Student: Which surface does this 83-residue minibinder cover on its target, prefoldin from Oligohymenophorea?

Target: MEQQQQQVSQEVVQQYNKLKMEYSELLRTSMDIEEEKRENQLVIETIKNLETERRCWRLVGGVLVERTLGEVLNSLKENVESFEKTGVNFSTALKNKEKQLLDFENTHNLRPNRDNFGKKDDGTKKNTGVLA

Starting binder: QLLEGEREEIPVIPDDDDDDDITAERRTYRTPKGTYYLIILIDKDGEESAFVAKEGSNLAQIGIEPIDVDEALAELEAIIAAQ

Computed backbone of the complex, before any changes:
């Protein structure tokens, strides 16, 4: 085996960077999905008490379609359900990628990012600084 | 003051058989955060109303109550300025 302090091979570094990039991409996508879900939920809460037969308009593929508010409300609820399902899939993928990173770091004696005072547990996540 | 958008007449599909003769126009505005539309509805008397839509967002493609065209345009300008 190579020496412990400096013998992280180029292949190991490249794979580590690839794993970190994949994690970052999954995180960004997961955050986008949660944002879209929240936006639909806010509109639902805003309009849920209006008259079901209220006239609304929806732009669909370059065509303007008249809809009732009831139809719009149902469509928004379906969107939330879809984002929830997709969000669960990405949350699971994030957890799997985190485990892959932890296992990779332990196998190759890599130092994780130490922004939280040198803690080695990457499963504990603080969510401070995120505004909703 | 927005750049002049691409203007096109677009089809309108009514929900029922009421006698409203509505025609619609779409103006397209490309911005750093995506493509926005000003959707202008024109009734049989030539009265115009409008709402703002955003491409790729189901939420932002719904007009619950169209407003005056100048007000909708001001809303779009504010959205772009906040980017």
């Amino acid at each position: 085996m190579e020496q412990q302090q400096q013998q992280v091979s180029q292949e190991v570094v490249q794979q580590y960077n690839k794993l970190k990039m994949e994690y970052s991409e999954l995180l960004r996508t997961s955050m986008d999905i949660e944002e879209e879900k929240r936006e639909n939920q806010l509109v639902i809460e805003t309009i849920k008490n209006l008259e079901t037969e209220r006239r609304c308009w929806r732009l669909v593929g370059g065509v303007l379609v008249e809809r009732t508010l009831g139809e719009v409300l149902n469509s928004l609820k379906e969107n939330v359900e879809s984002f929830e399902k997709t969000g669960v899939n990405f949350s699971t993928a994030l957890k799997n990628k985190e485990k892959q990173l932890l296992d990779f770091e332990n196998t190759h004696n890599l130092r994780p990012n130490r922004d939280n005072f040198g803690k080695k547990d990457d499963g504990t996540k603080k969510n401070t600084g995120v505004l909703a | 003051q927005l750049l002049e958008g691409e203007r096109e007449e677009i089809p309108v599909i009514p929900d029922d058989d009421d006698d409203d003769d509505i025609t619609a126009e779409r103006r397209t505005y490309r911005t750093p955060k995506g493509t926005y539309y000003l959707i202008i509805l024109i009734d049989k008397d030539g009265e115009e109303s409008a709402f703002v839509a955003k491409e790729g967002s189901n939420l932002a493609q719904i007009g619950i109550e169209p407003i005056d065209v100048d007000e909708a345009l001001a809303e779009l300008e504010a959205i772009i300025a906040a980017q």

Tutor: It covers target strands carrying Trp57, Leu59 and Leu64, along with neighboring helices. Binder loops form backbone hydrogen bonds with those strands, while the binder's own strands supply hydrophobic side chains. All structures and outcomes here are computed rather than measured. Each mutant is compared with its parent, the best design so far.

Student: Binder Ile39, on a strand, touches target Leu59 and Leu64. If I39Y is the only change, does binding stay the same?

Tutor: No, it is predicted to decrease. Tyrosine keeps target Leu64, but both it and binder Tyr37 lose target Leu59. The ring may be too bulky here.

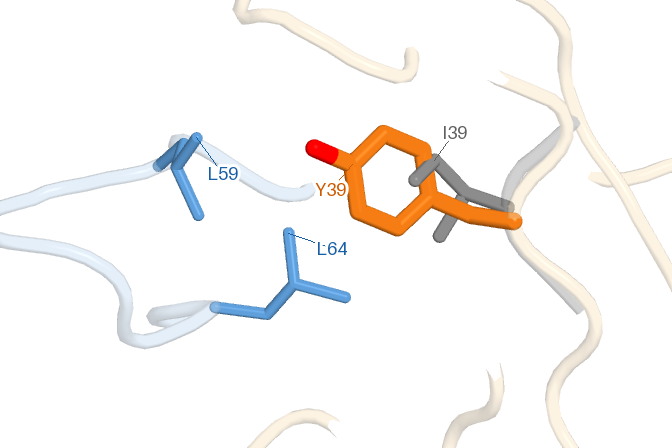
I39Y by target Leu59 and Leu64, with the old binder laid onto the new pose, the old side chain gray, the new orange and target residues blue. In every panel, a dashed line is a polar contact in that particular model; some don't hold up in repeat predictions, and the text doesn't count them.

Student: In the binder's loops, Ile10 grazes target Leu59, Gly62 and Leu64, and Gly63 pairs backbones with target Trp57. How does binding shift, if at all, with I10L and G63W?

Tutor: The prediction shifts downward. Leu10 still only skims the target and Trp63 keeps the backbone bond, but binder Leu59 loses target Glu39 and Val43, and binder Pro66 loses target Trp57. The new ring may disturb its loop, though either mutation could be responsible.

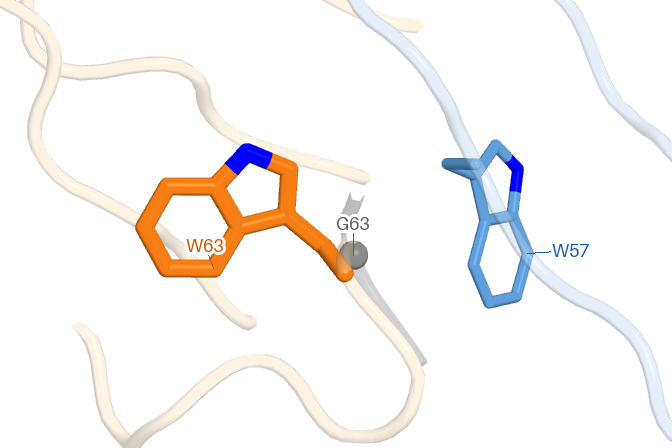
G63W beside target Trp57.

Student: On the binder's strands, Ala24 brushes target Leu64, and Leu41 rests on target Trp57 and Leu64. Is A24K with L41Y better, worse or equivalent?

Tutor: Far worse, as modelled. No reliable pose emerges, so there are no new contacts to interpret. Added charge or bulk near this hydrophobic patch is a plausible cause.

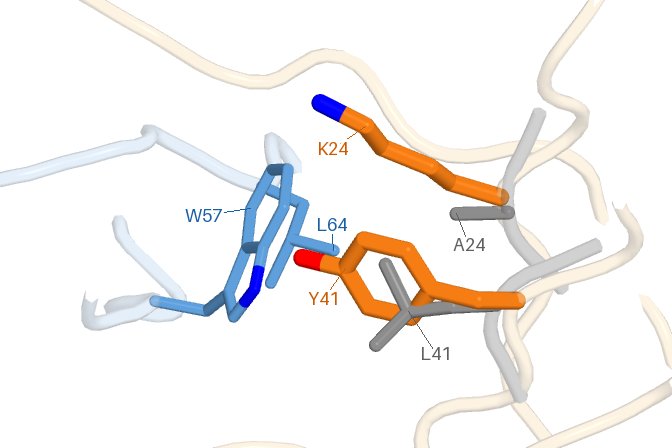
A24K and L41Y laid onto the parent's pose, with target Trp57 and Leu64.

Student: Back to binder Ile39, against target Leu59 and Leu64. Would I39L leave binding unchanged?

Tutor: Yes, predicted binding is about the same, so the parent stays. Leucine retains only target Leu59, whereas tyrosine retains only target Leu64, suggesting that the former contact matters more here.

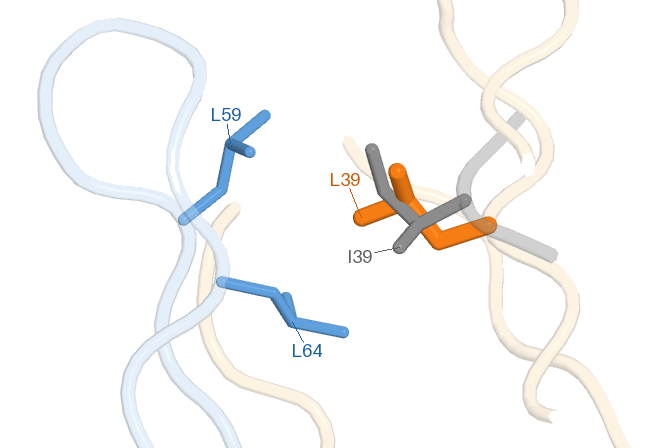
I39L with target Leu59 and Leu64.

Student: Binder loop residue Glu65 forms a salt bridge with target Arg54. Does E65F shift binding?

Tutor: It shifts upward in the prediction, making this the parent. Phenylalanine lies against target Ile47, Leu50 and Arg54, and binder Ile64 gains a backbone hydrogen bond to that arginine. Covering nonpolar surface probably outweighs the salt bridge.

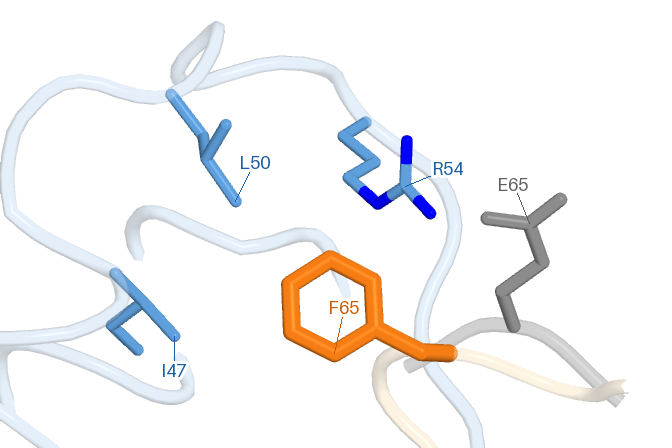
E65F with target Ile47, Leu50 and Arg54.

Student: Besides that bond, binder Ile64 contacts target Ile47 and Cys56. How would you rate I64T?

Tutor: A worse binder, by prediction. The pose moves, with threonine touching target Val72 and pairing backbones with target Trp57, while binder Gln61 and Gly63 lose their backbone bonds. The more hydrophobic isoleucine seems to hold the loop in register.

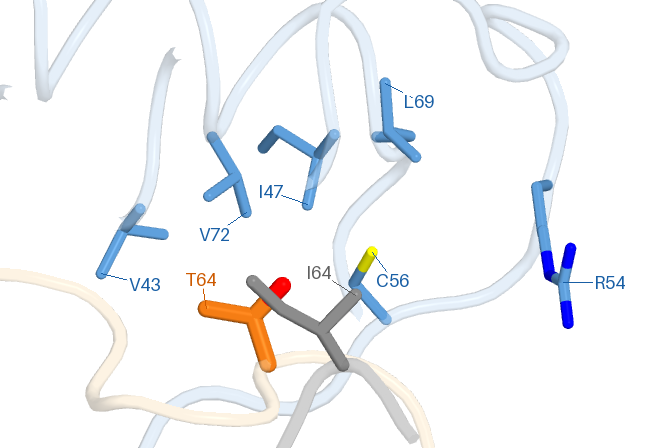
I64T with target Ile47, Arg54, Cys56 and Val72.

Student: In that loop, Asn58 hardly reaches target Arg58, while Ile62 meets target Arg58 and Val72. Would binding be the same with N58Y and I62L?

Tutor: No, it is expected to increase, and both are carried forward. Tyrosine spans target Arg58, Ser75 and Leu76, while leucine keeps isoleucine's partners. The wider coverage may help, but neither mutation is tested alone.

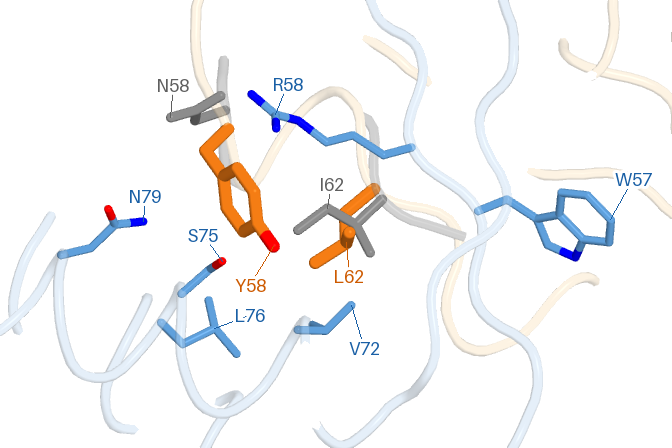
N58Y and I62L with target Arg58, Val72, Ser75 and Leu76.

Student: Binder loop residue Asp15 touches target Glu66, makes a backbone hydrogen bond to it, and sits near the like charge of target Glu71. What shift, if any, comes with D15M?

Tutor: Essentially none is predicted. Methionine keeps target Glu66 and adds target Thr68, while binder Arg26 loses a hydrogen bond to target Gly61. Removing the charge is apparently not enough.

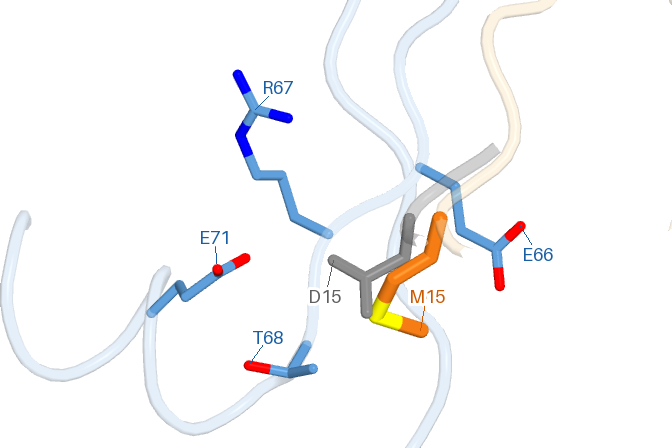
D15M with target Glu66, Thr68 and Glu71.

Student: Binder strand residue Ile22 touches target Trp57, and binder Phe65 covers target Ile47, Leu50 and Arg54. Is I22K with F65M better, worse or equivalent?

Tutor: Equivalent, as computed. Lysine forms a salt bridge with target Glu66, and methionine retains only target Leu50. Gains and losses may cancel.

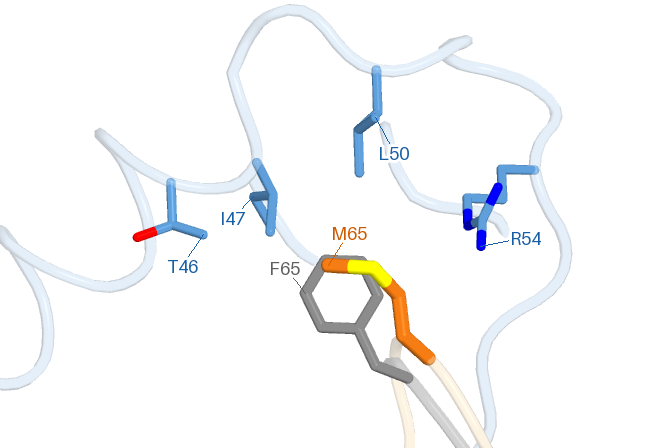
F65M with target Thr46, Ile47, Leu50 and Arg54.

Student: Phe51, on a binder strand, sits against target Trp57 and Leu64. Would binding hold steady with F51M?

Tutor: No, it is predicted to fall sharply. Methionine touches the same residues, so its partners don't explain the drop, although binder Asp15 and Asp18 now lie near the like charge of target Glu66. Perhaps a rigid ring fills this space better than a flexible chain.

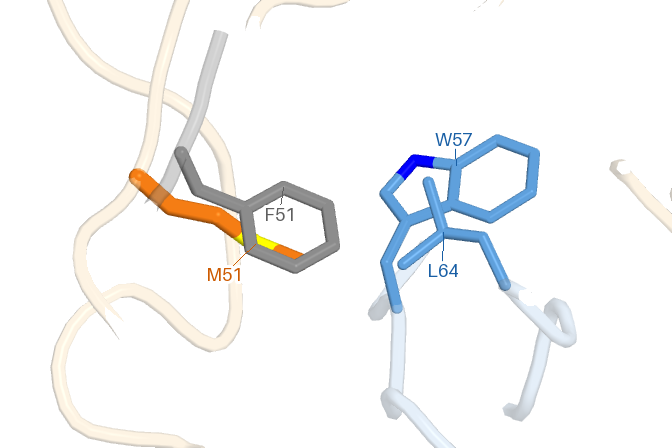
F51M with target Trp57 and Leu64.

Student: Binder Gly63 offers target Trp57 just a backbone bond. Does binding move with G63L?

Tutor: The prediction hardly moves. Leucine keeps the bond and also leans on that tryptophan, so glycine appears dispensable, though the extra contact brings no clear benefit.

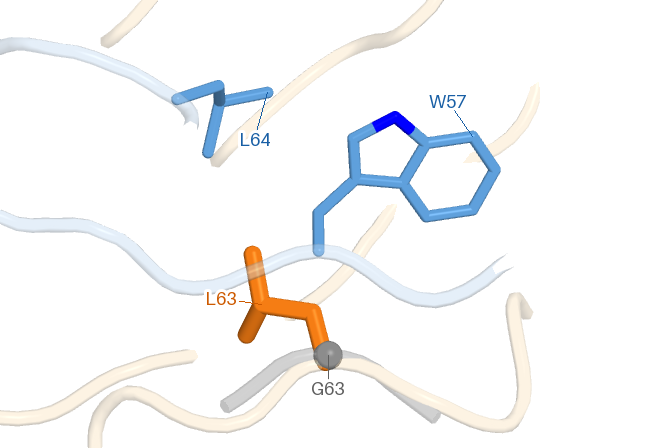
G63L with target Trp57 and Leu64.

Student: Binder Leu41 now touches target Trp57, and the binder's loop residue Leu59 meets target Glu39, Asn40 and Val43. What is your verdict on L41A with L59I?

Tutor: Equivalent in predicted binding. Alanine still reaches the tryptophan, and isoleucine adds target Leu76 to the old contacts. Binder position 41 seems not to need a large side chain.

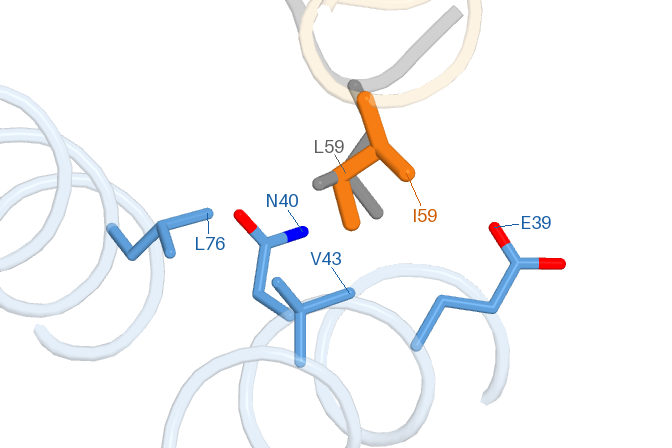
L59I with target Glu39, Asn40, Val43 and Leu76.

Student: Binder Gln61 lies against target Leu59 and pairs with its backbone. With Q61Y alone, is binding unchanged?

Tutor: No, modelled binding decreases. Tyrosine loses the backbone bond and only grazes target Trp57, Arg58 and Leu59. Its ring probably fits poorly where the chains must approach closely.

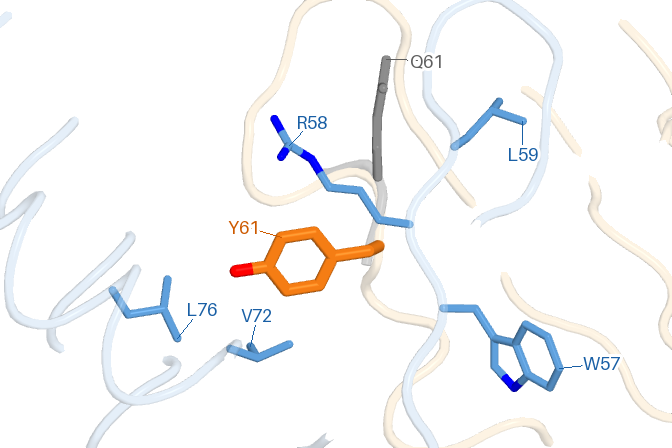
Q61Y with target Trp57, Arg58 and Leu59, the old binder laid onto the new pose.

Student: Binder Asp15 still contacts target Glu66 near Glu71, and binder Leu59 contacts target Glu39, Asn40 and Val43. How does binding respond to D15L with L59A?

Tutor: It shifts upward in the prediction, and this becomes the parent. Leucine keeps the contacts with target Glu66 without the charge, and alanine gives up target Val43. Binder Ser57 gains a hydrogen bond to target Glu39, and binder Leu62 reaches target Leu76. Less repulsion and a closer-fitting loop may both contribute, but their shares are unknown.

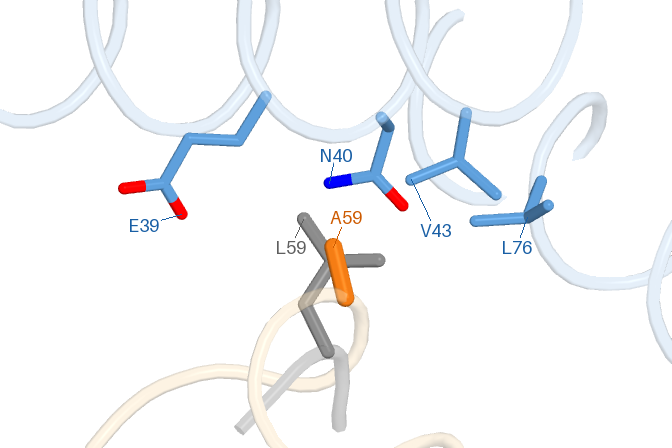
L59A with target Glu39, Asn40, Val43 and Leu76.

Student: Binder strand residues Tyr37 and Ile39 both touch target Leu59, and the isoleucine also meets target Leu64. Is Y37E with I39V better, worse or equivalent?

Tutor: Equivalent, by prediction. Both replacements keep those partners, again suggesting that aliphatic side chains suit binder position 39.

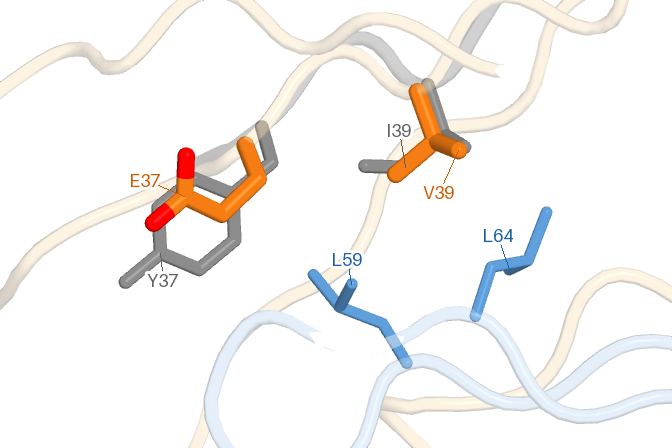
Y37E and I39V with target Leu59 and Leu64.

Student: Binder loop residue Ile13 touches target Val63 and Val65 and pairs backbones with target Leu64 and Glu66. Binder Leu41 meets target Trp57. Would I13E with L41I leave binding as it is?

Tutor: Yes, it is expected to stay about level. Glutamate loses target Val63 but keeps the backbone bonds, which may matter more, and isoleucine adds target Leu64.

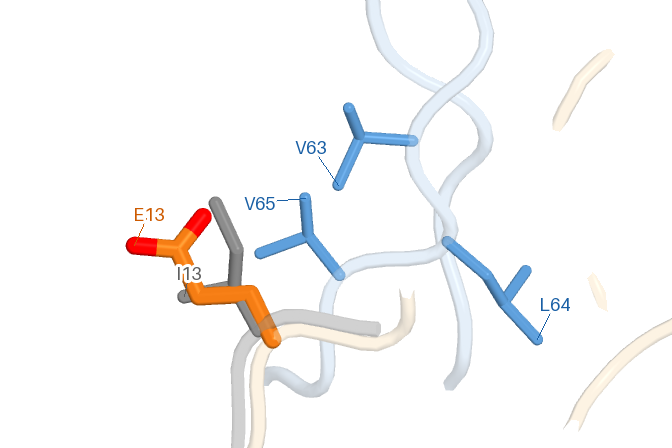
I13E with target Val63, Leu64 and Val65.

Student: Is there a shift if I13E, on that same target strand, comes with I22T, where binder Ile22 touches target Trp57?

Tutor: No real shift is predicted. This time glutamate keeps both valines as well as the backbone bonds, and threonine still meets the tryptophan. Both positions appear to tolerate polar side chains.

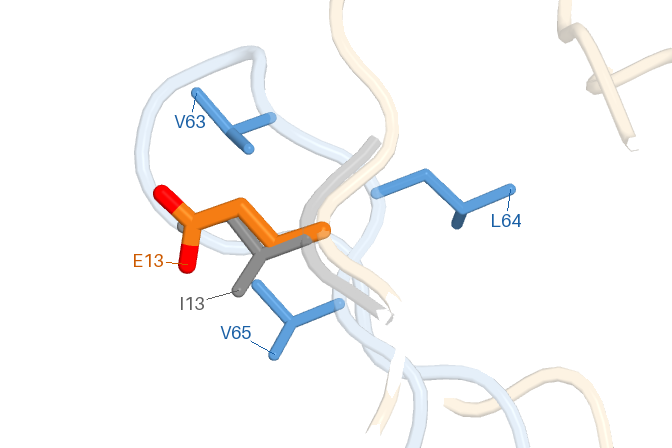
I13E beside target Val63, Leu64 and Val65.

Student: Gln1, at the binder's tip, has no lasting target contact. How does Q1S compare?

Tutor: Equivalent, as modelled. Serine makes none either, presumably because it lies outside the interface.

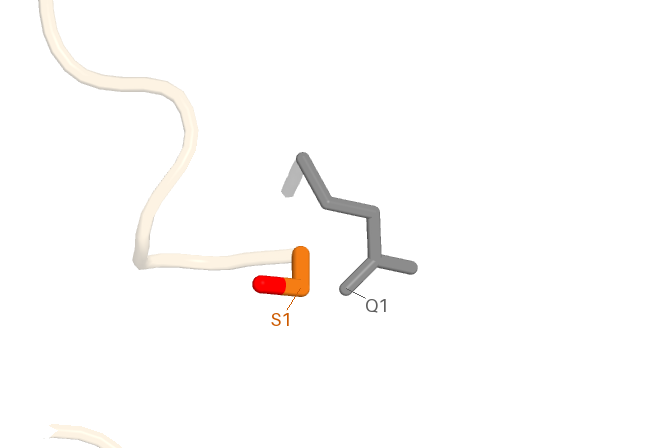
Q1S, with no target residue near enough to draw.

Student: Binder loop residue Asp21 forms a salt bridge with target Arg55. Would binding stay the same with D21G?

Tutor: Yes, roughly, in the prediction. Glycine makes no stable contact, but binder Asp20 takes up the salt bridge, which probably compensates.

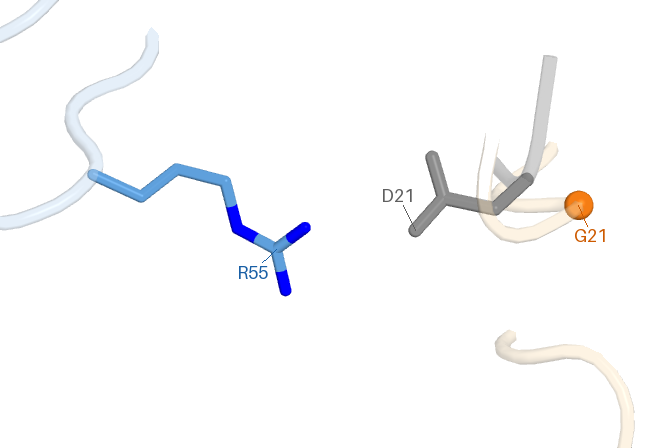
D21G with target Arg55.

Student: Which design comes out best overall?

Tutor: The one carrying E65F, N58Y, I62L, D15L and L59A. It is predicted to bind far better than the start, with a confidently modelled interface.

Final binder: QLLEGEREEIPVIPLDDDDDDITAERRTYRTPKGTYYLIILIDKDGEESAFVAKEGSYAAQLGIFPIDVDEALAELEAIIAAQ

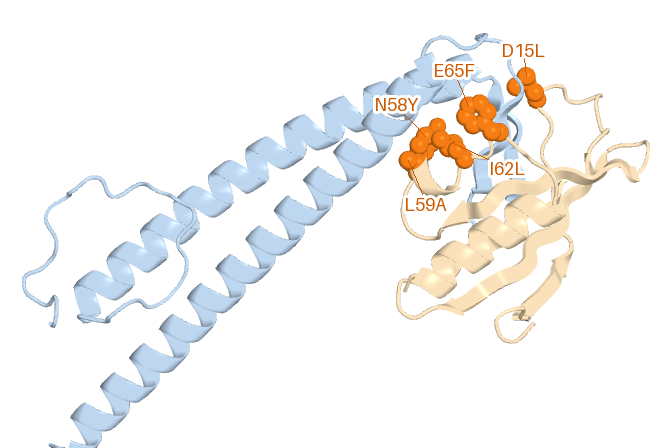
The whole final complex, with the target pale blue, the binder pale orange and side chains that differ from the start as orange spheres.

Student: So what does this target want from a binder?

Tutor: The predictions favor backbone pairing backed by hydrophobic cover. Binder positions 11 and 13 pair with the target strand carrying Leu64 and Glu66, while binder Gln61 and Gly63 pair with target Leu59 and Trp57. Over those strands, the binder does best with phenylalanine at 51 and an aliphatic residue at 39. Near target Ile47, it does best with isoleucine at 64 and a hydrophobic residue at 65.

Binder Tyr58 with Leu62 is favored against the target helix bearing Val72 and Leu76, and so is uncharged Leu15 with small Ala59 elsewhere in the binder's loops, each supported only as a pair. Positions 1, 13, 21 and 22 tolerate the side chains tried.

The predictions disfavor tyrosine at binder positions 39 and 61, methionine at 51, threonine at 64, and the combinations I10L with G63W and A24K with L41Y. Added bulk seems useful where it reaches uncovered surface, and costly where it displaces existing packing or backbone bonds.